Biochemist: Which surface of the Pasteurellaceae chaperone NapD does this nanobody cover?

The target is: MLKKYTVTPMEQAQEWHVCGLVVQCNPQKIAKIKTALLSVPHTEIPAEDVAMGKLVVVMQSHDQHILLEQMEQARDIDGVITVSLVYHQQDDGNN

The starting nanobody is: EVQLVESGGGLVQPGGSLTLSCAASGFPVILSYMAWYRQAPGKKRELVAGIMRSGTIGYMDSVKGRFTISRDNAKNSVYLQMNSLRAEDTAVYYCATLLVIYTPTDLTATPLWGQGTLVTVSS

Here is the predicted structure of the unmutated complex.
Amino acid sequence: MLKKYTVTPMEQAQEWHVCGLVVQCNPQKIAKIKTALLSVPHTEIPAEDVAMGKLVVVMQSHDQHILLEQMEQARDIDGVITVSLVYHQQDDGNN
Amino acid sequence: EVQLVESGGGLVQPGGSLTLSCAASGFPVILSYMAWYRQAPGKKRELVAGIMRSGTIGYMDSVKGRFTISRDNAKNSVYLQMNSLRAEDTAVYYCATLLVIYTPTDLTATPLWGQGTLVTVSS
Repeated sequence: MLKKYTVTPMEQAQEWHVCGLVVQCNPQKIAKIKTALLSVPHTEIPAEDVAMGKLVVVMQSHDQHILLEQMEQARDIDGVITVSLVYHQQDDGNN
Repeated sequence: EVQLVESGGGLVQPGGSLTLSCAASGFPVILSYMAWYRQAPGKKRELVAGIMRSGTIGYMDSVKGRFTISRDNAKNSVYLQMNSLRAEDTAVYYCATLLVIYTPTDLTATPLWGQGTLVTVSS
């Protein structure tokens, strides 16, 4: 179960941040892991493979520190093996 | 072939408007996270606007109320309507997505970027 996060009020944020994750997990627990991830604000799962225990996850937030905490909390979900950052909004694409 | 192609950039006076277009090939825009970024000289690339698969939209604060992201399923394209342009909006604007990759042995994802279109806001 992910810890709940306080959403930063919009009037306090000047930026919008996004990350893309690949989550490897125990295939037998994937449904509960999806439920936990989707409870995170501004989070979607555009792709999954149940047999491989793989999820592609997009997370957004007004605060980059909230995104980092949410990624770390994802690692703590029962049955999650790895969480890999594959897309970040401040990456300049070719580096 | 999988690609993103931006168009619509140009020179405009402050207070003016431009519409940027991003045509996608090889994947469906409406099933994807789509975003516009910009990069001004000497600055880091920044997320301007994003639209999630669900249709949920986020904007950076400085463009709220002035810029609108939208998508068109029939043309497989994403747009950025830019109004009330300011000198600080001068940048190369990039269309981007998180491209999902399926192989027989793996599911992963990678960023896909367009080549960019220059917007110059000058008196």

Structural biologist: It covers a face of strands and adjoining loops, where NapD's Val18, Val56, Val58 and Tyr87 lie alongside charged residues such as Glu44, Asp49 and Lys54. Every structure and outcome here is computed, and none is measured. Numbering is sequential along each chain, with no antibody scheme.

Biochemist: What do the nanobody replacements Leu98Tyr, Tyr102Leu and Thr108Trp do in CDR3?

Structural biologist: Leu98 rests on NapD's Tyr87, Tyr102 grazes its Ala47 and Glu48, and Thr108 its Val22 and Val56. Predicted affinity decreases sharply, and no reliable pose emerges. Added bulk may crowd the interface, but no single replacement can be blamed.

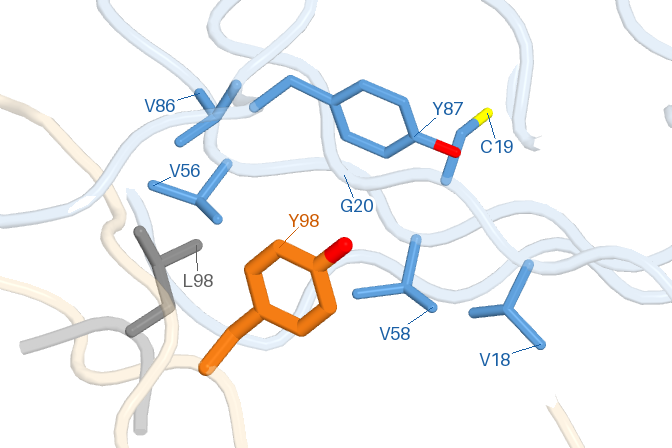
Leu98Tyr is shown with the old side chain gray, the new one orange, and target residues, including Val58 and Tyr87, blue. In every panel, a dashed line is a polar contact in that particular model; the text counts only contacts that most of the models share.

Biochemist: What about Leu107Gly?

Structural biologist: This CDR3 leucine lies against target Ala47, Glu48, Asp49, Lys54 and Val56. The replacement is predicted to be very harmful. The binder cannot be placed confidently, probably because glycine removes an anchor and loosens the loop.

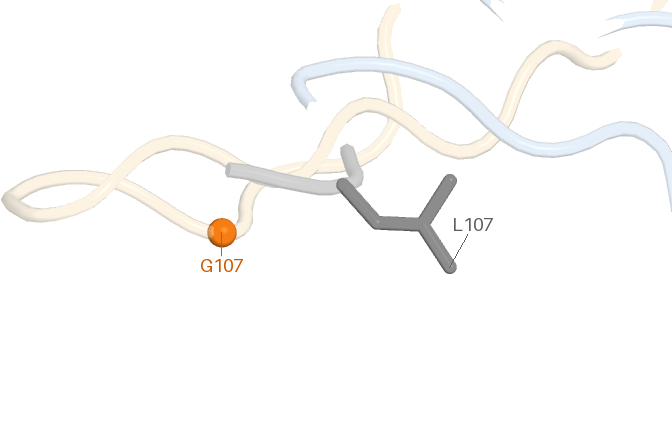
Leu107Gly is shown with the old binder laid onto the new pose.

Biochemist: And Tyr33Trp, Thr108Ser and Pro111Phe?

Structural biologist: Tyr33 in CDR1 meets target Val18, Val58 and Tyr87. In CDR3, Thr108 skims target Val22 and Val56, and Pro111 meets Tyr87. Predicted binding is improved, making this design the baseline.

Trp33 keeps both valines and trades Tyr87 for packing and a hydrogen bond with target Gln60. Phe111 sits on target Tyr87, which the binder's Tyr37 releases, and Ser108 stays peripheral. The larger aromatics may cover this face better, though their effects aren't separated here.

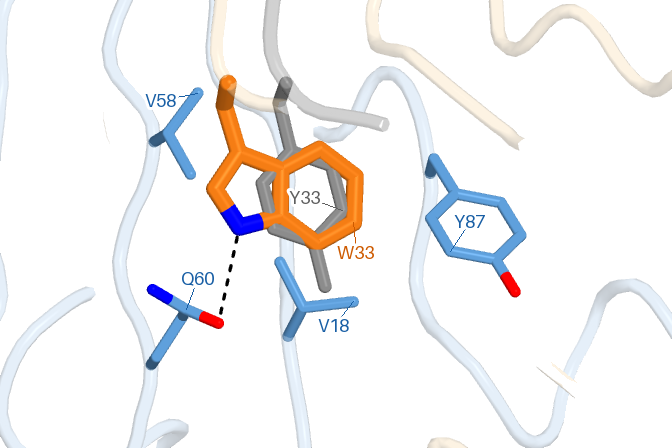
Tyr33Trp is shown with target Val18, Val58, Gln60 and Tyr87.

Biochemist: How does Ser54Pro fare?

Structural biologist: Ser54 in CDR2 hydrogen-bonds to target Glu44 through both backbone and side chain. Predicted affinity increases, and proline joins the baseline. Both bonds vanish, as do those from neighbouring Arg53, while binder Leu47 gains target His17 and Val18, and binder Met52 gains target Pro46. That packing or a stiffer loop may compensate, but the contacts don't clearly explain the result.

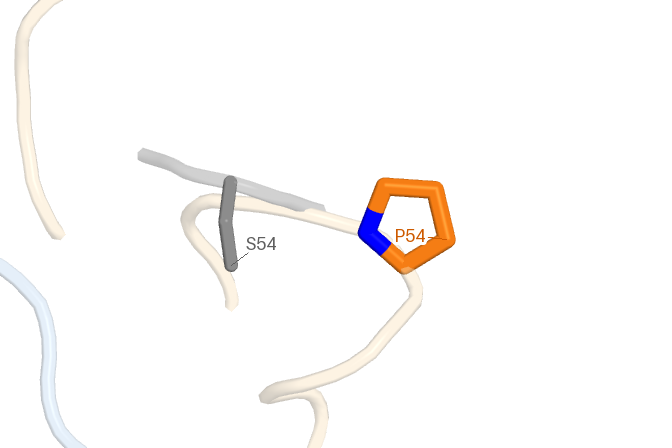
Ser54Pro is shown with the old binder superimposed on the new pose.

Biochemist: What happens with Gly50Glu, Ile57Leu and Asp106Gly?

Structural biologist: In CDR2, Gly50 brushes target Trp16 and Gln60, and Ile57 brushes His42. Asp106 in CDR3 forms a salt bridge with target Lys54. The set is predicted to destabilize the complex severely, leaving no dependable pose. Burying a glutamate or deleting the salt bridge could be responsible.

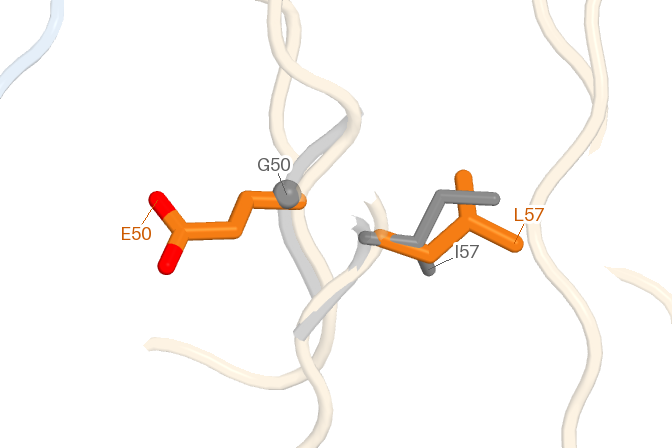
Gly50Glu and Ile57Leu are shown with the old binder laid onto the new pose.

Biochemist: And Gly58Asn?

Structural biologist: Gly58 in CDR2 hardly reaches target Trp16. Predicted binding is greatly reduced. Asn58 presses against Trp16, but the pose shifts and binder Trp33 loses target Gln60, suggesting that this baseline has little room for the side chain.

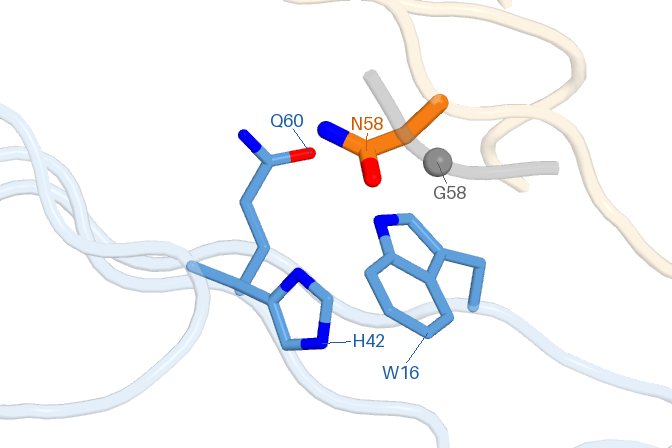
Gly58Asn is shown with target Trp16, His42 and Gln60.

Biochemist: What if Gly58Asn comes with Pro54Ser and Tyr102Arg?

Structural biologist: Pro54 has no lasting contact, Gly58 grazes target Trp16, and Tyr102 grazes target Ala47 and Glu48. The combination is predicted to improve binding and becomes the baseline.

Ser54 recovers its bonds to target Glu44, and Asn58 meets target Trp16 and hydrogen-bonds to Gln60. Arg102 bonds to the backbone of target Glu48 and forms a salt bridge with Asp49, a natural match for this acidic edge. Either the restored serine lets asparagine fit, or the other gains may outweigh its cost.

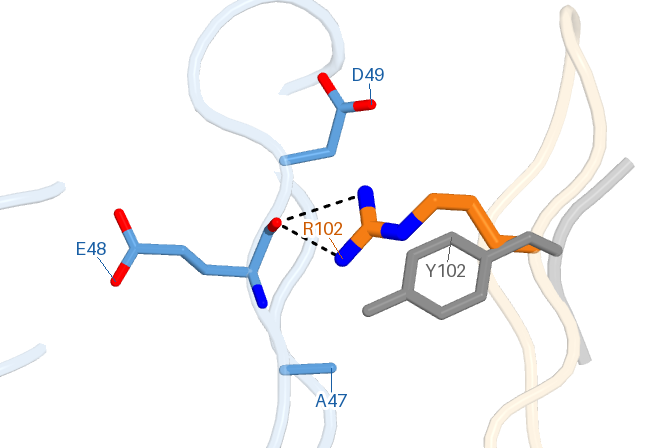
Tyr102Arg is shown with target Ala47, Glu48 and Asp49.

Biochemist: What does Phe111Pro do?

Structural biologist: Phe111 leans on target Tyr87. This reversion is predicted to impair binding. Proline still reaches Tyr87, but binder Leu98 loses target Gly20 and Val58, so the aromatic ring may also support nearby packing.

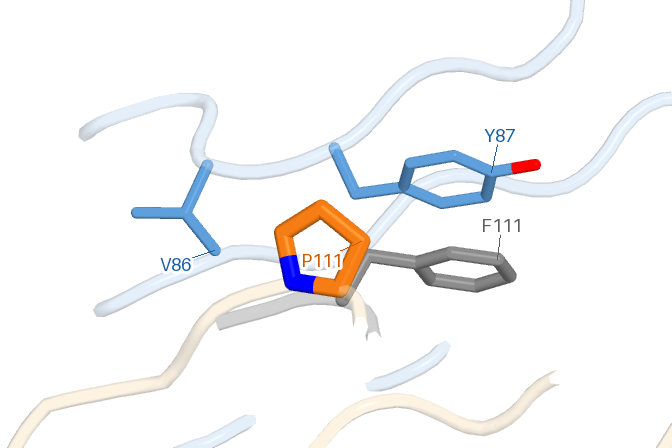
Phe111Pro is shown with target Val86 and Tyr87.

Biochemist: And Thr110Met?

Structural biologist: Thr110 in CDR3 only skims target Val86. Predicted binding is essentially unchanged, so the baseline stays. Methionine is just as peripheral, which probably explains the tolerance, although binder Asn58 loses its bond to target Gln60.

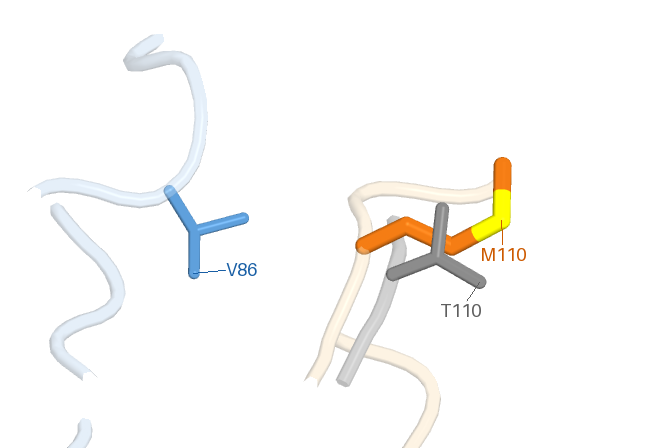
Thr110Met is shown with target Val86.

Biochemist: How about Arg102His?

Structural biologist: Arg102 holds the backbone of target Glu48 and the charge of Asp49. The replacement is predicted to be harmless, but isn't carried forward. Histidine packs against Asp49 and hydrogen-bonds to it, apparently an adequate substitute for the salt bridge.

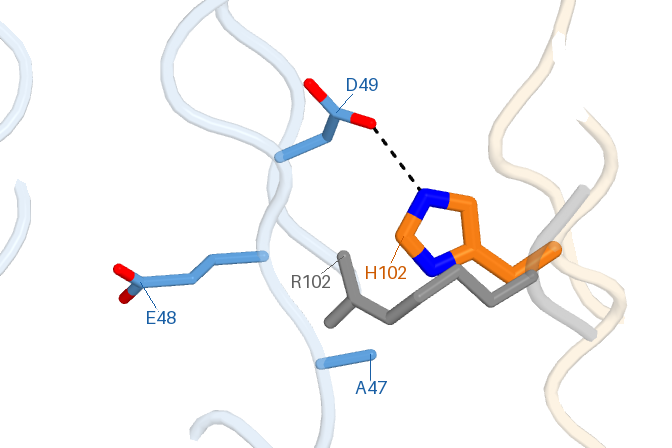
Arg102His is shown with target Ala47, Glu48 and Asp49.

Biochemist: And Leu31Gly?

Structural biologist: Leu31 in CDR1 makes glancing contact with target Pro46. Predicted affinity stays about level, and the baseline keeps leucine. Binder Arg53 settles against target Glu44 and Pro46, while Asn58 loses its hydrogen bond. The leucine probably contributes little to the interface.

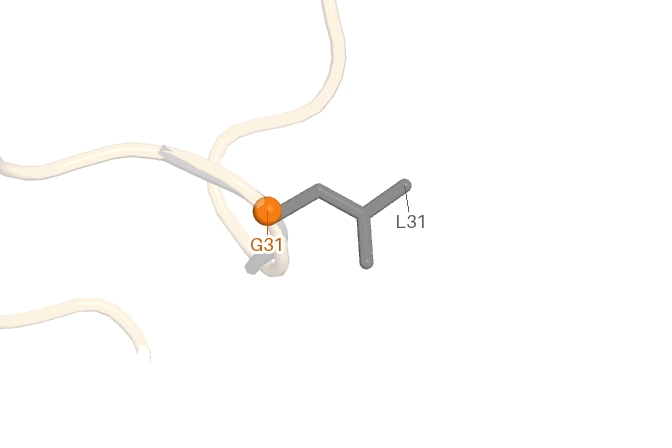
Leu31Gly is shown in close-up.

Biochemist: What about Leu98Glu?

Structural biologist: Leu98 now nestles against target Gly20, Val58 and Val86. Predicted affinity decreases steeply, with no trustworthy pose. A carboxylate would probably shed water here without finding a polar partner.

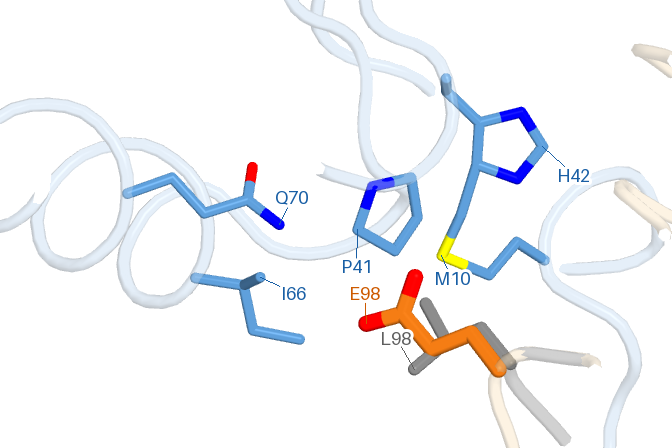
Leu98Glu is shown with the old binder laid onto the new pose, beside target Met10, Pro41, His42, Ile66 and Gln70.

Biochemist: How do Met52Asn, Asn58Trp and Leu107Met fare together?

Structural biologist: Met52 in CDR2 covers target His42, Thr43 and Glu44, and Asn58 engages target Trp16 and Gln60. Leu107 occupies its patch around target Ala47 and Val56. They are predicted to impair binding greatly.

Asn52 hydrogen-bonds to Glu44, while Trp58 and Met107 keep their predecessors' partners. However, binder Arg53 and Ser54 lose their bonds to Glu44, so a disturbed CDR2 is one possible cause.

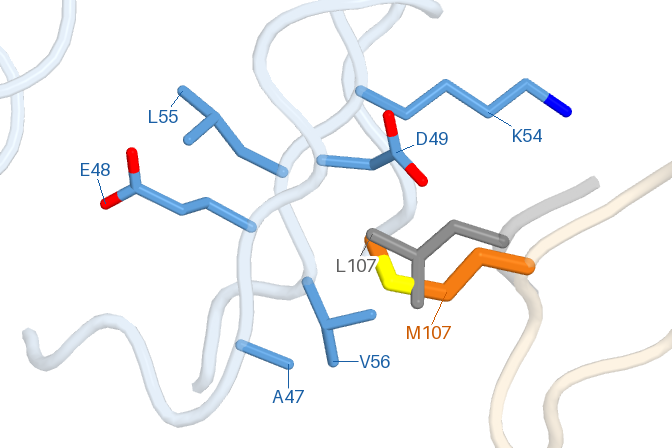
Leu107Met is shown with target Ala47, Glu48, Asp49, Lys54, Leu55 and Val56.

Biochemist: And Arg53Phe, Leu99Tyr and Phe111Met?

Structural biologist: Arg53 bonds through its backbone to target Glu44 and through its side chain to the backbone of Pro46. Leu99 in CDR3 has no steady partner, and Phe111 meets target Tyr87. Predicted binding is reduced.

Phe53 keeps the Glu44 bond but cannot make the other, Tyr99 stays unengaged, and Met111 retains Tyr87. Losing either the arginine's bond or the ring at 111 may matter.

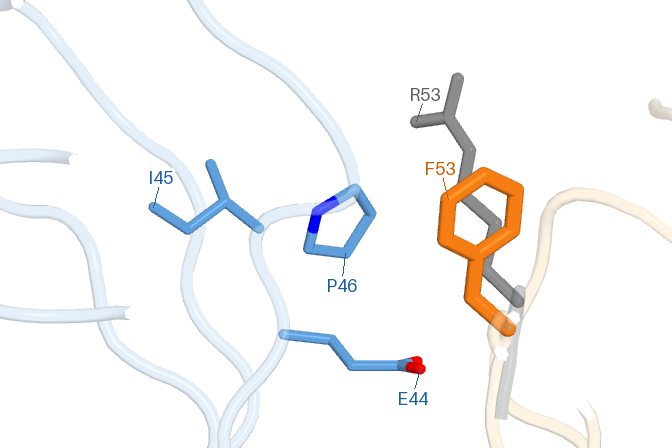
Arg53Phe is shown with target Glu44, Ile45 and Pro46.

Biochemist: What does Phe111Gln do alone?

Structural biologist: It removes the ring lying against target Tyr87 and is predicted to destabilize the complex strongly. Glutamine keeps that contact, but binder Trp33 and Asn58 lose their bonds to target Gln60, and Met52 leaves target His42. A flexible amide may seat the binder less well.

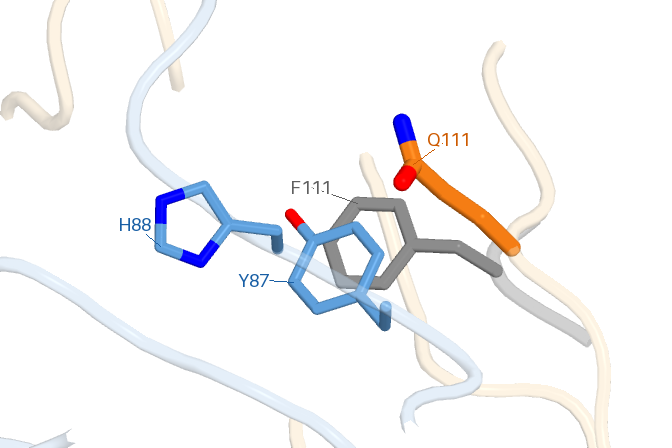
Phe111Gln is shown with target Tyr87 and His88.

Biochemist: And Phe111Asn?

Structural biologist: The same ring against target Tyr87 is replaced, and this is predicted to be harmful, though less so than glutamine. Asparagine still touches Tyr87, while binder Asn58 loses its hydrogen bond. Together with proline, the amides suggest that contact alone is insufficient and a broad nonpolar ring fits better.

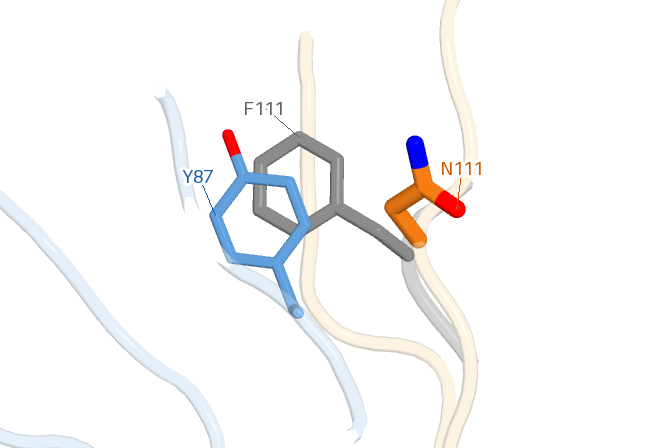
Phe111Asn is shown with target Tyr87.

Biochemist: What about Ala109Leu?

Structural biologist: Ala109 in CDR3 contacts target Val56 and Val86. Leucine is predicted to stabilize the complex and enters the baseline. It lies against target Val56 and Gly20, plausibly filling space over the glycine, which binder Leu98 no longer contacts. Binder Phe111 gains target Val86 and His88, and framework Trp113 also reaches His88.

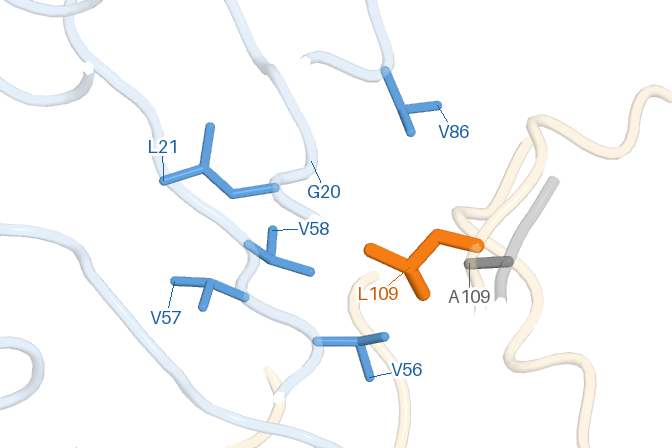
Ala109Leu is shown with target residues including Gly20, Val56 and Val86.

Biochemist: And Ser54Asp, Leu98Ile and Ser108Gly?

Structural biologist: Ser54 bonds to NapD's Glu44, Leu98 rests on its Val58, and Ser108 grazes its Val22 and Val56. Predicted affinity decreases. Ile98 and Gly108 keep those contacts, but Asp54 disengages and binder Leu107 loses a backbone bond to target Lys54. Since proline gave up the Glu44 bonds without penalty, charge repulsion is a likelier problem at 54, though the other replacements may contribute.

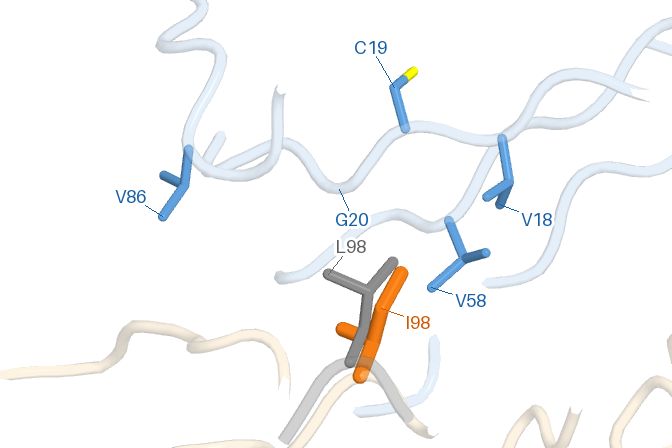
Leu98Ile is shown with target Val18, Cys19, Gly20, Val58 and Val86.

Biochemist: What happens with Arg53Tyr, Tyr59Ile and Phe111Met?

Structural biologist: Arg53 bonds to target Glu44 and Pro46, and the backbone of Tyr59 in CDR2 bonds to target Trp16. Phe111 now spans target Val18, Val86, Tyr87 and His88. This design is predicted to impair binding.

Tyr53 adds packing but loses the Pro46 bond, Ile59 only brushes Trp16, and Met111 keeps just Tyr87. Any of those losses could explain it.

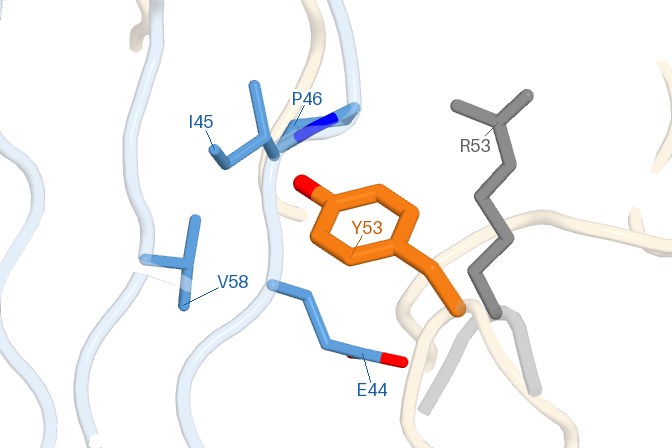
Arg53Tyr is shown with target Glu44, Ile45, Pro46 and Val58.

Biochemist: Which design comes out best overall?

Structural biologist: The baseline carrying Tyr33Trp, Gly58Asn, Tyr102Arg, Thr108Ser, Ala109Leu and Pro111Phe. Its predicted binding is greatly improved over the start, and its interface is modelled with confidence.

Its sequence is: EVQLVESGGGLVQPGGSLTLSCAASGFPVILSWMAWYRQAPGKKRELVAGIMRSGTINYMDSVKGRFTISRDNAKNSVYLQMNSLRAEDTAVYYCATLLVIRTPTDLSLTFLWGQGTLVTVSS

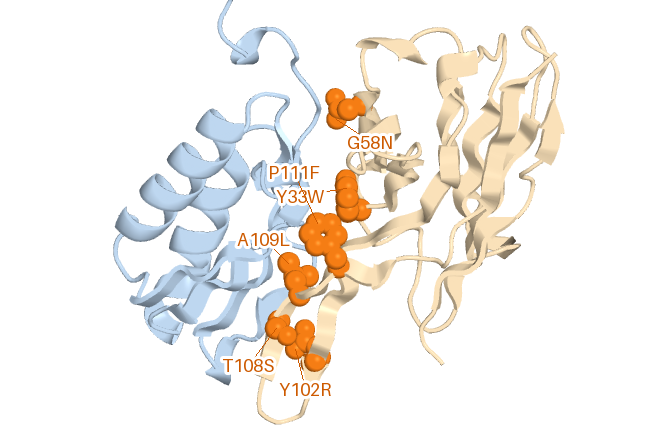
The final complex is shown with the target pale blue, the binder pale orange, and side chains that differ from the start as orange spheres.

Biochemist: So what does NapD want from a binder?

Structural biologist: The predictions favor a hydrophobic CDR3 over the valine-rich strands. Single replacements support leucine at binder positions 98, 107 and 109, and phenylalanine at 111 against target Tyr87.

Around that core, they favor polar partners, such as arginine or histidine at 102 facing target Asp49. The best design also pairs Trp33 with target Gln60, Arg53 and Ser54 with target Glu44, and Asp106 with target Lys54. None of these is shown to be individually necessary, and proline at 54 is favored in one setting. Binder positions 31 and 110 look tolerant, while asparagine at 58 seems to depend on what accompanies it.

The predictions argue against a charge at 98, glycine at 107, and proline or an amide at 111. More tentatively, they also disfavor an acidic side chain facing target Glu44.